# Shaping a nanobody against ribosomal protein bS16

The target is bacterial small ribosomal subunit protein bS16: MATVAIRLKRMGTKKKPHNRIIVIDRQRARDGRAIEEVGYYDASKQPPLVKMDVERIRYWVSQGAACSPTVKTLFKRYVAAGAGTAPAA

The starting binder is a 119-residue nanobody: QVQLQESGGGLVQSGGSLRLSCAASRNDGFFPPMGWYRQAPGNQRELVASINSDDDIKYVDSVKGRFTISRDIAENTVYLQMNSLNPEDTAVYYCKGERLRGGREVDYWGKGTQVTVSS

Predicted complex (target, then binder):
Amino acid sequence: MATVAIRLKRMGTKKKPHNRIIVIDRQRARDGRAIEEVGYYDASKQPPLVKMDVERIRYWVSQGAACSPTVKTLFKRYVAAGAGTAPAA
Amino acid sequence: QVQLQESGGGLVQSGGSLRLSCAASRNDGFFPPMGWYRQAPGNQRELVASINSDDDIKYVDSVKGRFTISRDIAENTVYLQMNSLNPEDTAVYYCKGERLRGGREVDYWGKGTQVTVSS
């Protein structure tokens, strides 16, 4: 059973807050160190800016990683929206 | 396999300006923290400017006030605006990305772009 989670980590300043989307090992989560960075989320943009490394997120999920509720929502939206921006469009 | 492609270099007169760009040749949806380095003939490669995940920006003292690093995360591109250029800025400029994979930092570099400043 994987002990890995995918969650947001708040970054930036009060004026320019944003989030990284990180993969963490729950054993190492207490020190806050990420295993991997897989995305970026800036809710202050209009529209909000979301960047996600879909292949790496799918990989970690396939290994049993638990996505936070916010990451699940963002990923679902990103994949749906990415179909409109994919090269094959 | 992420590759970085620099552009915007060239020959410019002293006092002039150039804007360097660095884009991922393959878009993987997330562009990691970036830096610009330069290497003049006979010298070691040195940091010029960097921007990390926290939007912390660092410059080498010799370029402060003249160079500005920025990025467009939506376009997976990082820029270096170089103003008030002087011949000492002549070098090959390299873009560096850092990616955290499996708990280890992995660096990747562009091929470099030549900047030549004539007097």

Numbering runs sequentially along each chain, without an antibody scheme. All structures and binding outcomes here come from computation, not experiment.

The site lies mostly on the target's strands. The binder's CDR3 loop runs along target Ala34 to Glu37, CDR1 reaches Tyr40 and Met52, and CDR2 meets Met11 and Arg20. Framework residues touch target Tyr40, Leu49 and Lys51. Each mutant is built on, and compared with, the working design, the best so far.

## Arg26Tyr and Gly103Ile

What do Arg26Tyr in CDR1 and Gly103Ile in CDR3 do? The mutant is predicted to bind far worse, with no reliable placement. Originally, Arg26 forms a salt bridge with target Glu55, and Gly103 hydrogen-bonds to target Ile35, backbone to backbone. Losing the charge or crowding that backbone could be responsible.

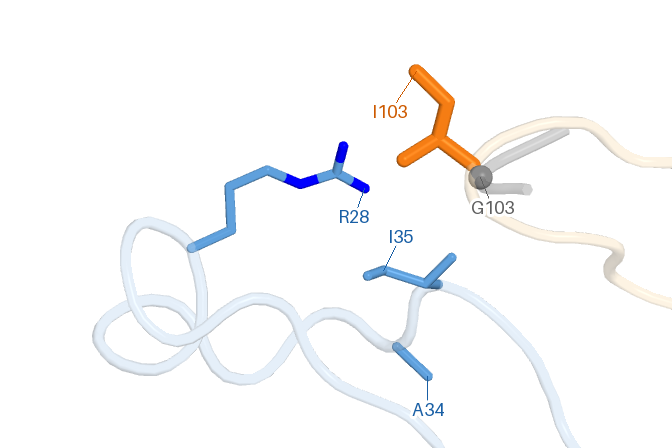
Gly103Ile overlaid on the earlier pose near target Ala34 and Ile35, with old side chains gray, new ones orange and target residues blue. Dashes in these pictures mark polar contacts in a single prediction; the description keeps to bonds found in a majority of the models.

## Asp55Thr and Leu100Tyr

How do Asp55Thr in CDR2 and Leu100Tyr in CDR3 fare? Predicted affinity decreases sharply, and the binding geometry becomes uncertain. Asp55 only grazes target His18, whereas Leu100 lies against target Ala34 through Glu37. The ring is therefore the likelier culprit, though neither substitution is tested alone.

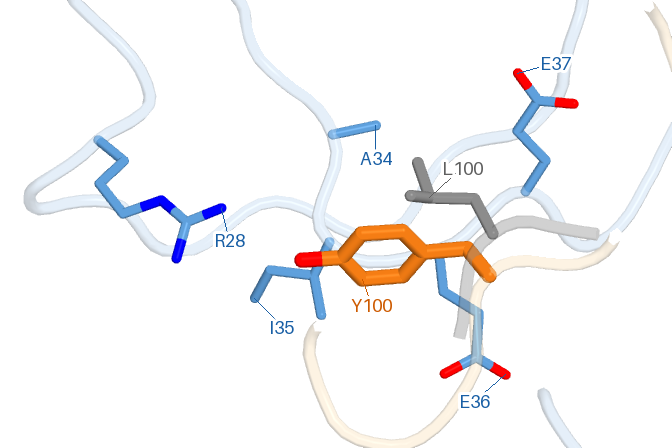
Leu100Tyr overlaid on the earlier pose beside target Ala34 to Glu37.

## Gly29Ile and Arg99Leu

What about Gly29Ile in CDR1 with Arg99Leu in CDR3? This mutant is predicted to bind better and becomes the working design. Position 29 trades a backbone hydrogen bond with target Met52 for packing against target Asp53. Position 99 makes no lasting contact either way. Binder Ile73, Ala74 and Arg101 gain contacts with target Lys51, Leu49 and Glu37, respectively, suggesting a snugger fit from the pair.

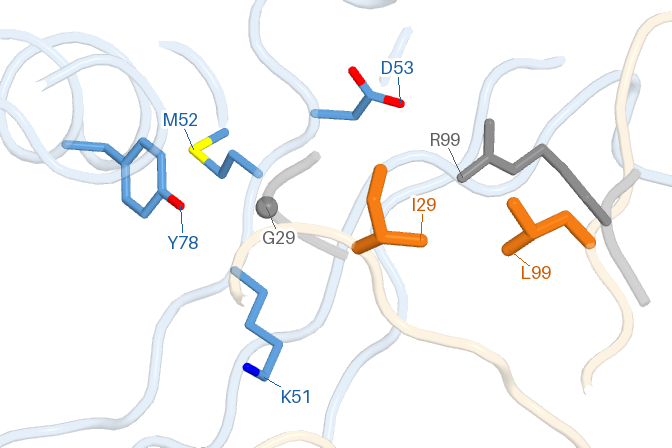
Gly29Ile and Arg99Leu, with target Lys51, Met52 and Asp53.

## Gly102Tyr

Does Gly102Tyr in CDR3 matter? Predicted affinity is essentially unchanged, so glycine stays. The backbone's hydrogen bond to target Glu36 gives way to one with the Ile35 backbone, and the ring adds no packing.

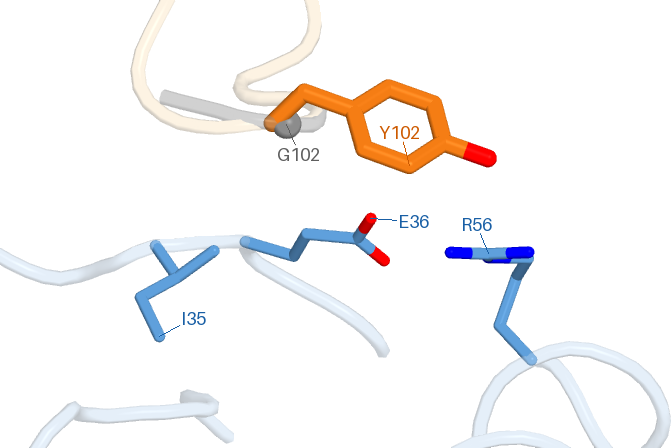
Gly102Tyr near target Ile35, Glu36 and Arg56.

## Ser53Phe and Leu100Phe

What follows from Ser53Phe in CDR2 and Leu100Phe? The pair is computed to be strongly unfavorable, leaving no dependable pose. Phenylalanine cannot reproduce Ser53's side-chain hydrogen bond to target Arg20. A rigid ring might also disturb Leu100's packing and its backbone pairing with target Glu37.

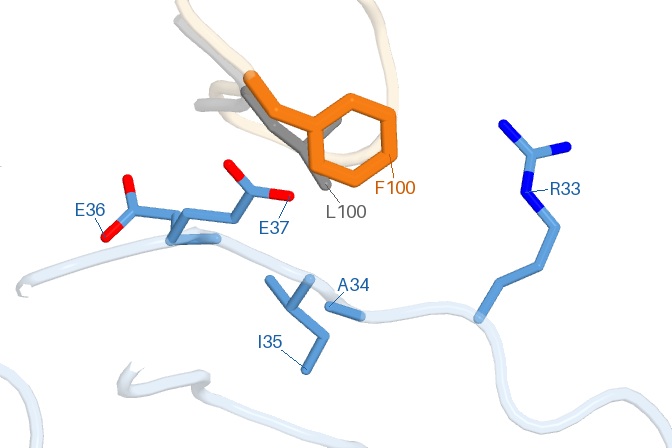
Leu100Phe beside target Arg33 to Glu37.

## Arg101Trp

How does Arg101Trp in CDR3 perform? It is predicted to bind far worse, without a convincing docking position. Despite the like charge of target Arg56 nearby, Arg101 packs against target Glu36, hydrogen-bonds to the Glu37 backbone and forms a salt bridge with Asp53. Neutral, bulky tryptophan probably suits this acidic patch poorly.

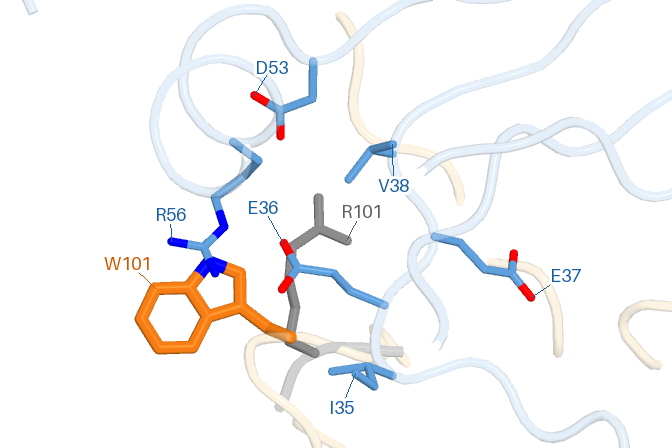
Arg101Trp among target Glu36, Glu37, Asp53 and Arg56.

## Ser53Pro

What does Ser53Pro do? Predicted affinity decreases, and serine is kept. Proline loses the hydrogen bond to target Arg20 and merely brushes His18. Binder Arg101 gains a salt bridge with target Glu36, apparently too little to compensate.

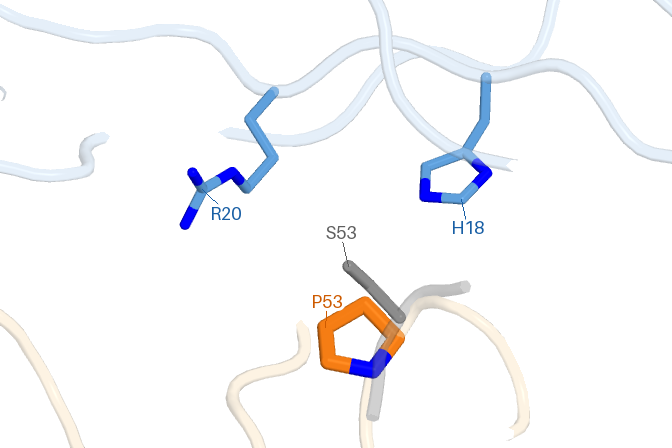
Ser53Pro beside target His18 and Arg20.

## Gly103Tyr

And Gly103Tyr? It is predicted to bind about as well, and is not carried forward. Tyrosine preserves the backbone bond with target Ile35 and adds packing against Arg33, Ala34 and Ile35. There is evidently room for a ring, but the contacts do not explain why it brings no gain.

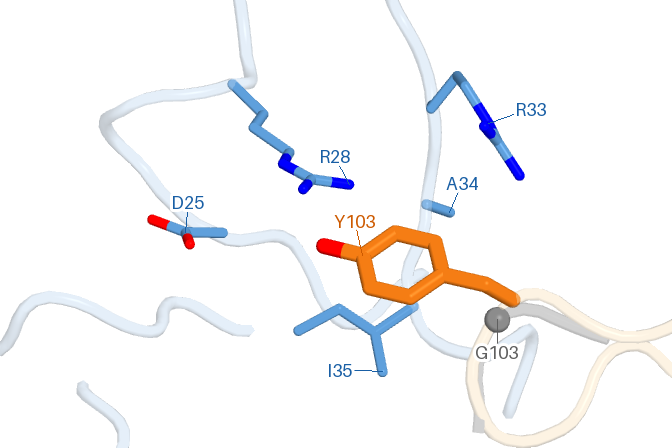
Gly103Tyr near target Arg33, Ala34 and Ile35.

## Asn27Arg

What happens with Asn27Arg in CDR1? The substitution is computed to be neutral, so asparagine remains. Its side-chain hydrogen bond to target Lys51 disappears while the backbone one survives, suggesting that this side chain contributes little.

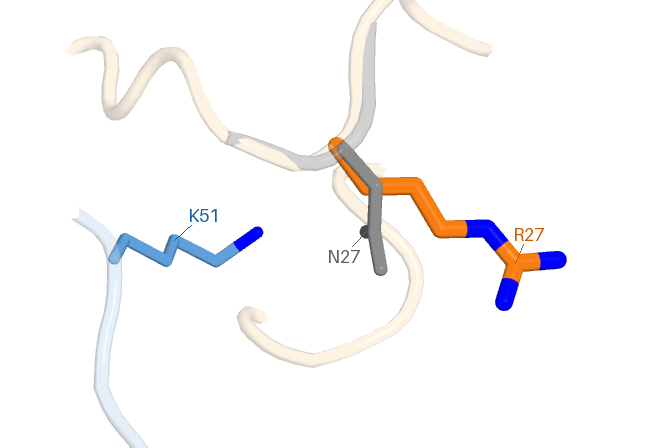
Asn27Arg beside target Lys51.

## Leu100Arg

Where does Leu100Arg lead? Predicted affinity increases, and this mutant becomes the working design. Arginine gives up leucine's contact with target Ile35 but keeps the packing against Ala34, Glu36 and Glu37, along with the Glu37 backbone pairing. It also hydrogen-bonds to the Ala34 backbone. A flexible stem with a polar tip seems to suit this strand, despite the positive charge of target Arg33 close by.

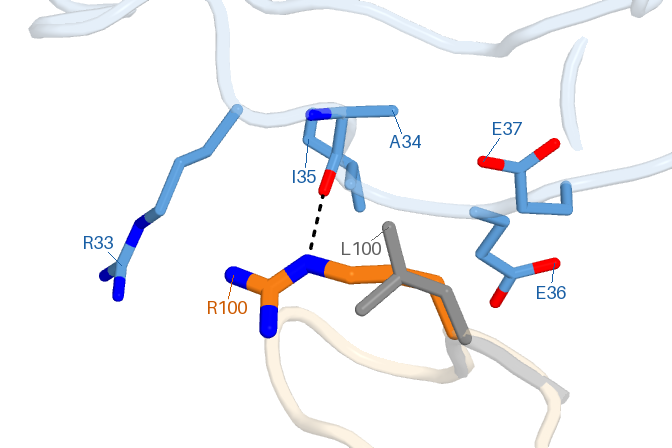
Leu100Arg along target Arg33 to Glu37.

## Arg100Val and Arg101Tyr

How do Arg100Val and Arg101Tyr work together? The combination is computed to be highly unfavorable. Short valine touches only target Glu37. Tyrosine rests against target Glu36 and Arg56 but forfeits the salt bridges with Glu36 and Asp53. Binder Ile29, Pro32 and Ala74 also lose packing, so the interface appears to loosen broadly.

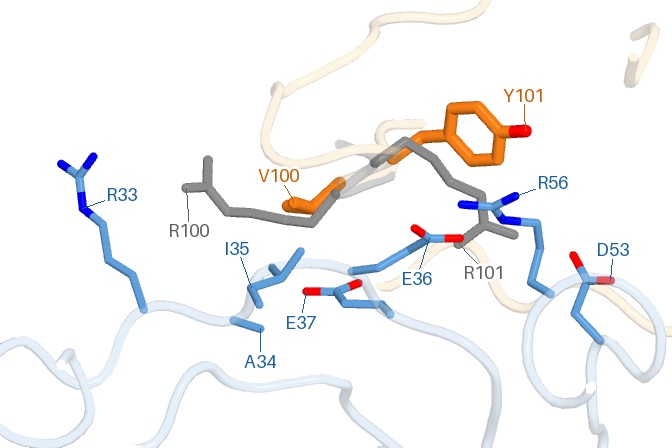
Arg100Val and Arg101Tyr with target Ala34, Glu36, Glu37, Asp53 and Arg56.

## Phe30Asn and Ser53Gln

What is the effect of Phe30Asn in CDR1 with Ser53Gln? The mutant is predicted to bind much worse. Asparagine still meets target Tyr40, but with a smaller, polar surface. Ser53 packs against and hydrogen-bonds to target His18 in the working design, whereas glutamine only skims Met11 and Arg20. Binder Arg71 also approaches the like-charged target Arg20. Either substitution could drive the loss.

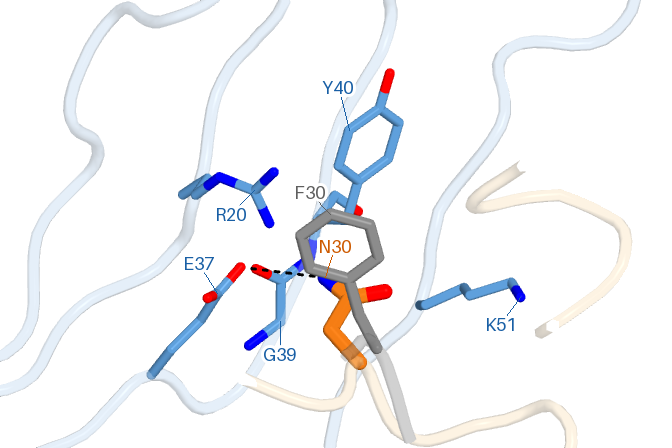
Phe30Asn near target Gly39 and Tyr40.

## Arg100Ile

How does Arg100Ile compare? Predicted affinity decreases steeply. Isoleucine holds on to target Glu37 but loses Ala34 and Glu36, and binder Gly102 loses its hydrogen bond to target Glu36. Since leucine is tolerated here, hydrophobicity is an unlikely cause. Branching next to the backbone may be the problem.

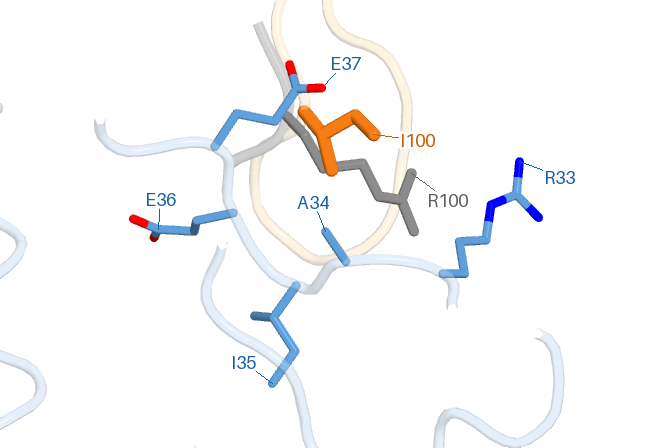
Arg100Ile beside target Ala34, Glu36 and Glu37.

## Asp55Trp and Arg100His

What comes of Asp55Trp with Arg100His? Together they are computed to be very unfavorable. Position 55 exchanges the salt bridge it now makes with target Lys16 for packing against Met11 and Tyr40. Histidine retains only the backbone pairing with target Glu37, and binder Arg26 loses a salt bridge with target Asp53. The new packing seems not to cover these losses.

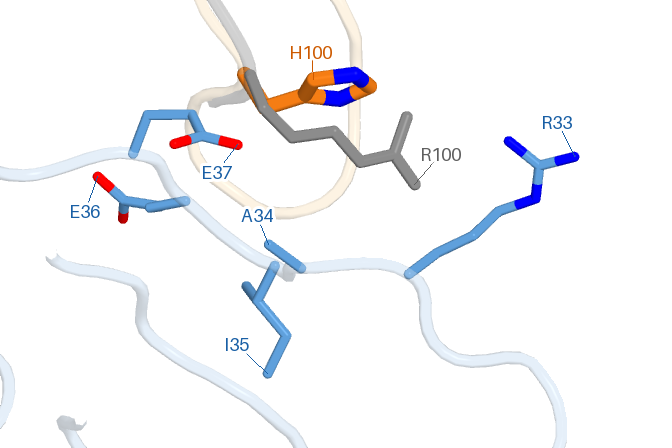
Arg100His beside target Arg33 to Glu37.

## Phe30Leu

What does Phe30Leu do on its own? It is predicted to bind far worse. Phenylalanine packs against target Tyr40, while leucine finds no stable contact. Binder Arg100 also loses its Glu36 packing and Glu37 backbone pairing with the target. The aromatic ring probably helps seat the whole nanobody.

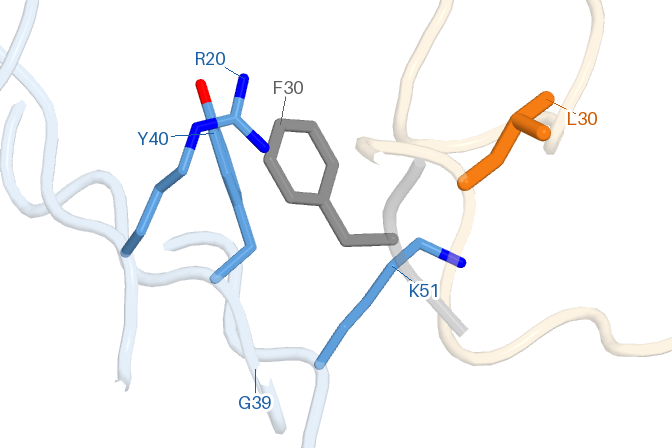
Phe30Leu near target Gly39 and Tyr40.

## Arg101Lys and Gly103Ile

How about Arg101Lys with Gly103Ile? Predicted affinity decreases greatly, and no trustworthy pose emerges. Lysine keeps the charge but may be unable to engage target Glu36, Glu37 and Asp53 at once, as arginine's broad tip does. Alternatively, branched isoleucine may distort the backbone bond with target Ile35 that tyrosine preserves.

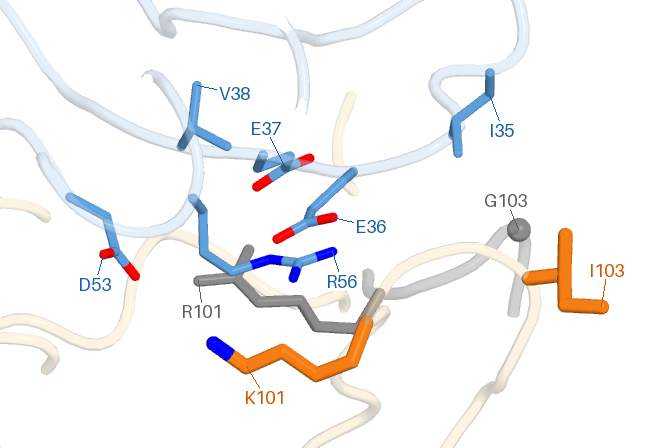
Arg101Lys and Gly103Ile with target Ile35, Glu36, Glu37 and Asp53.

## Ser53Asp and Ile57Lys

What do Ser53Asp and Ile57Lys, both in CDR2, bring? The mutant is predicted to bind better, and both are kept. Aspartate retains serine's contacts with target His18, adds a hydrogen bond to it from its own backbone and forms a salt bridge with target Arg20. Binder Phe30 regains packing against target Gly39, while Arg100 loses its packing against Ala34. Position 57 has no persistent contact before or after, so aspartate is the likelier contributor, though it is not tested alone.

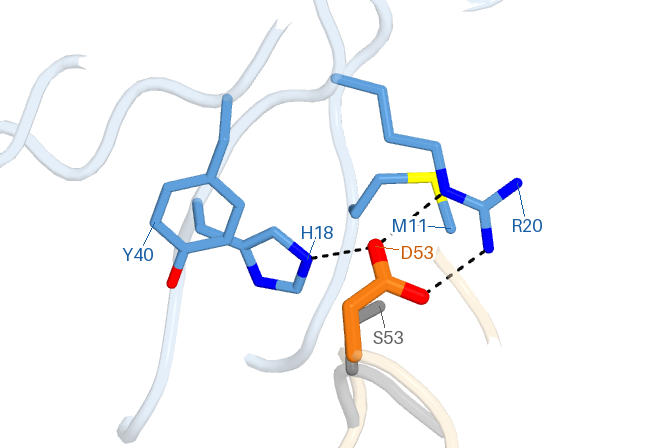
Ser53Asp with target His18 and Arg20.

## The resulting design

The best design carries Gly29Ile, Ser53Asp, Ile57Lys, Arg99Leu and Leu100Arg. It is predicted to bind far better than the start, with a confidently modelled interface.

Its sequence is: QVQLQESGGGLVQSGGSLRLSCAASRNDIFFPPMGWYRQAPGNQRELVASINDDDDKKYVDSVKGRFTISRDIAENTVYLQMNSLNPEDTAVYYCKGELRRGGREVDYWGKGTQVTVSS

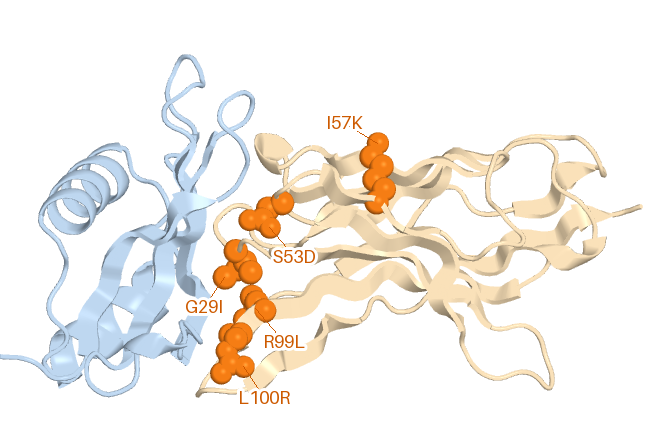
The final complex, with the target pale blue, the binder pale orange and side chains that differ from the start as orange spheres.

## What bS16 wants from a binder

The predictions favor a CDR3 whose backbone pairs with target Ile35 and Glu37. Arginine at binder position 100 reaches along that strand, and arginine at 101 engages the acidic Glu36 and Asp53. Tyrosine at 102 or 103 is tolerated without benefit.

They also favor phenylalanine at binder position 30 against target Tyr40, and a small hydrogen-bonding residue at 53, apparently best as aspartate, facing target His18 and Arg20. Binder Ile29 against target Asp53, and framework Ile73 and Ala74 against target Leu49 and Lys51, round out the interface.

The substitutions to avoid, as modelled, are leucine at 30, proline at 53, isoleucine at 100 and tryptophan at 101. Rings or valine at 100, isoleucine at 103 and other replacements of Phe30 or Arg101 are also suspect, although these appear only in pairs.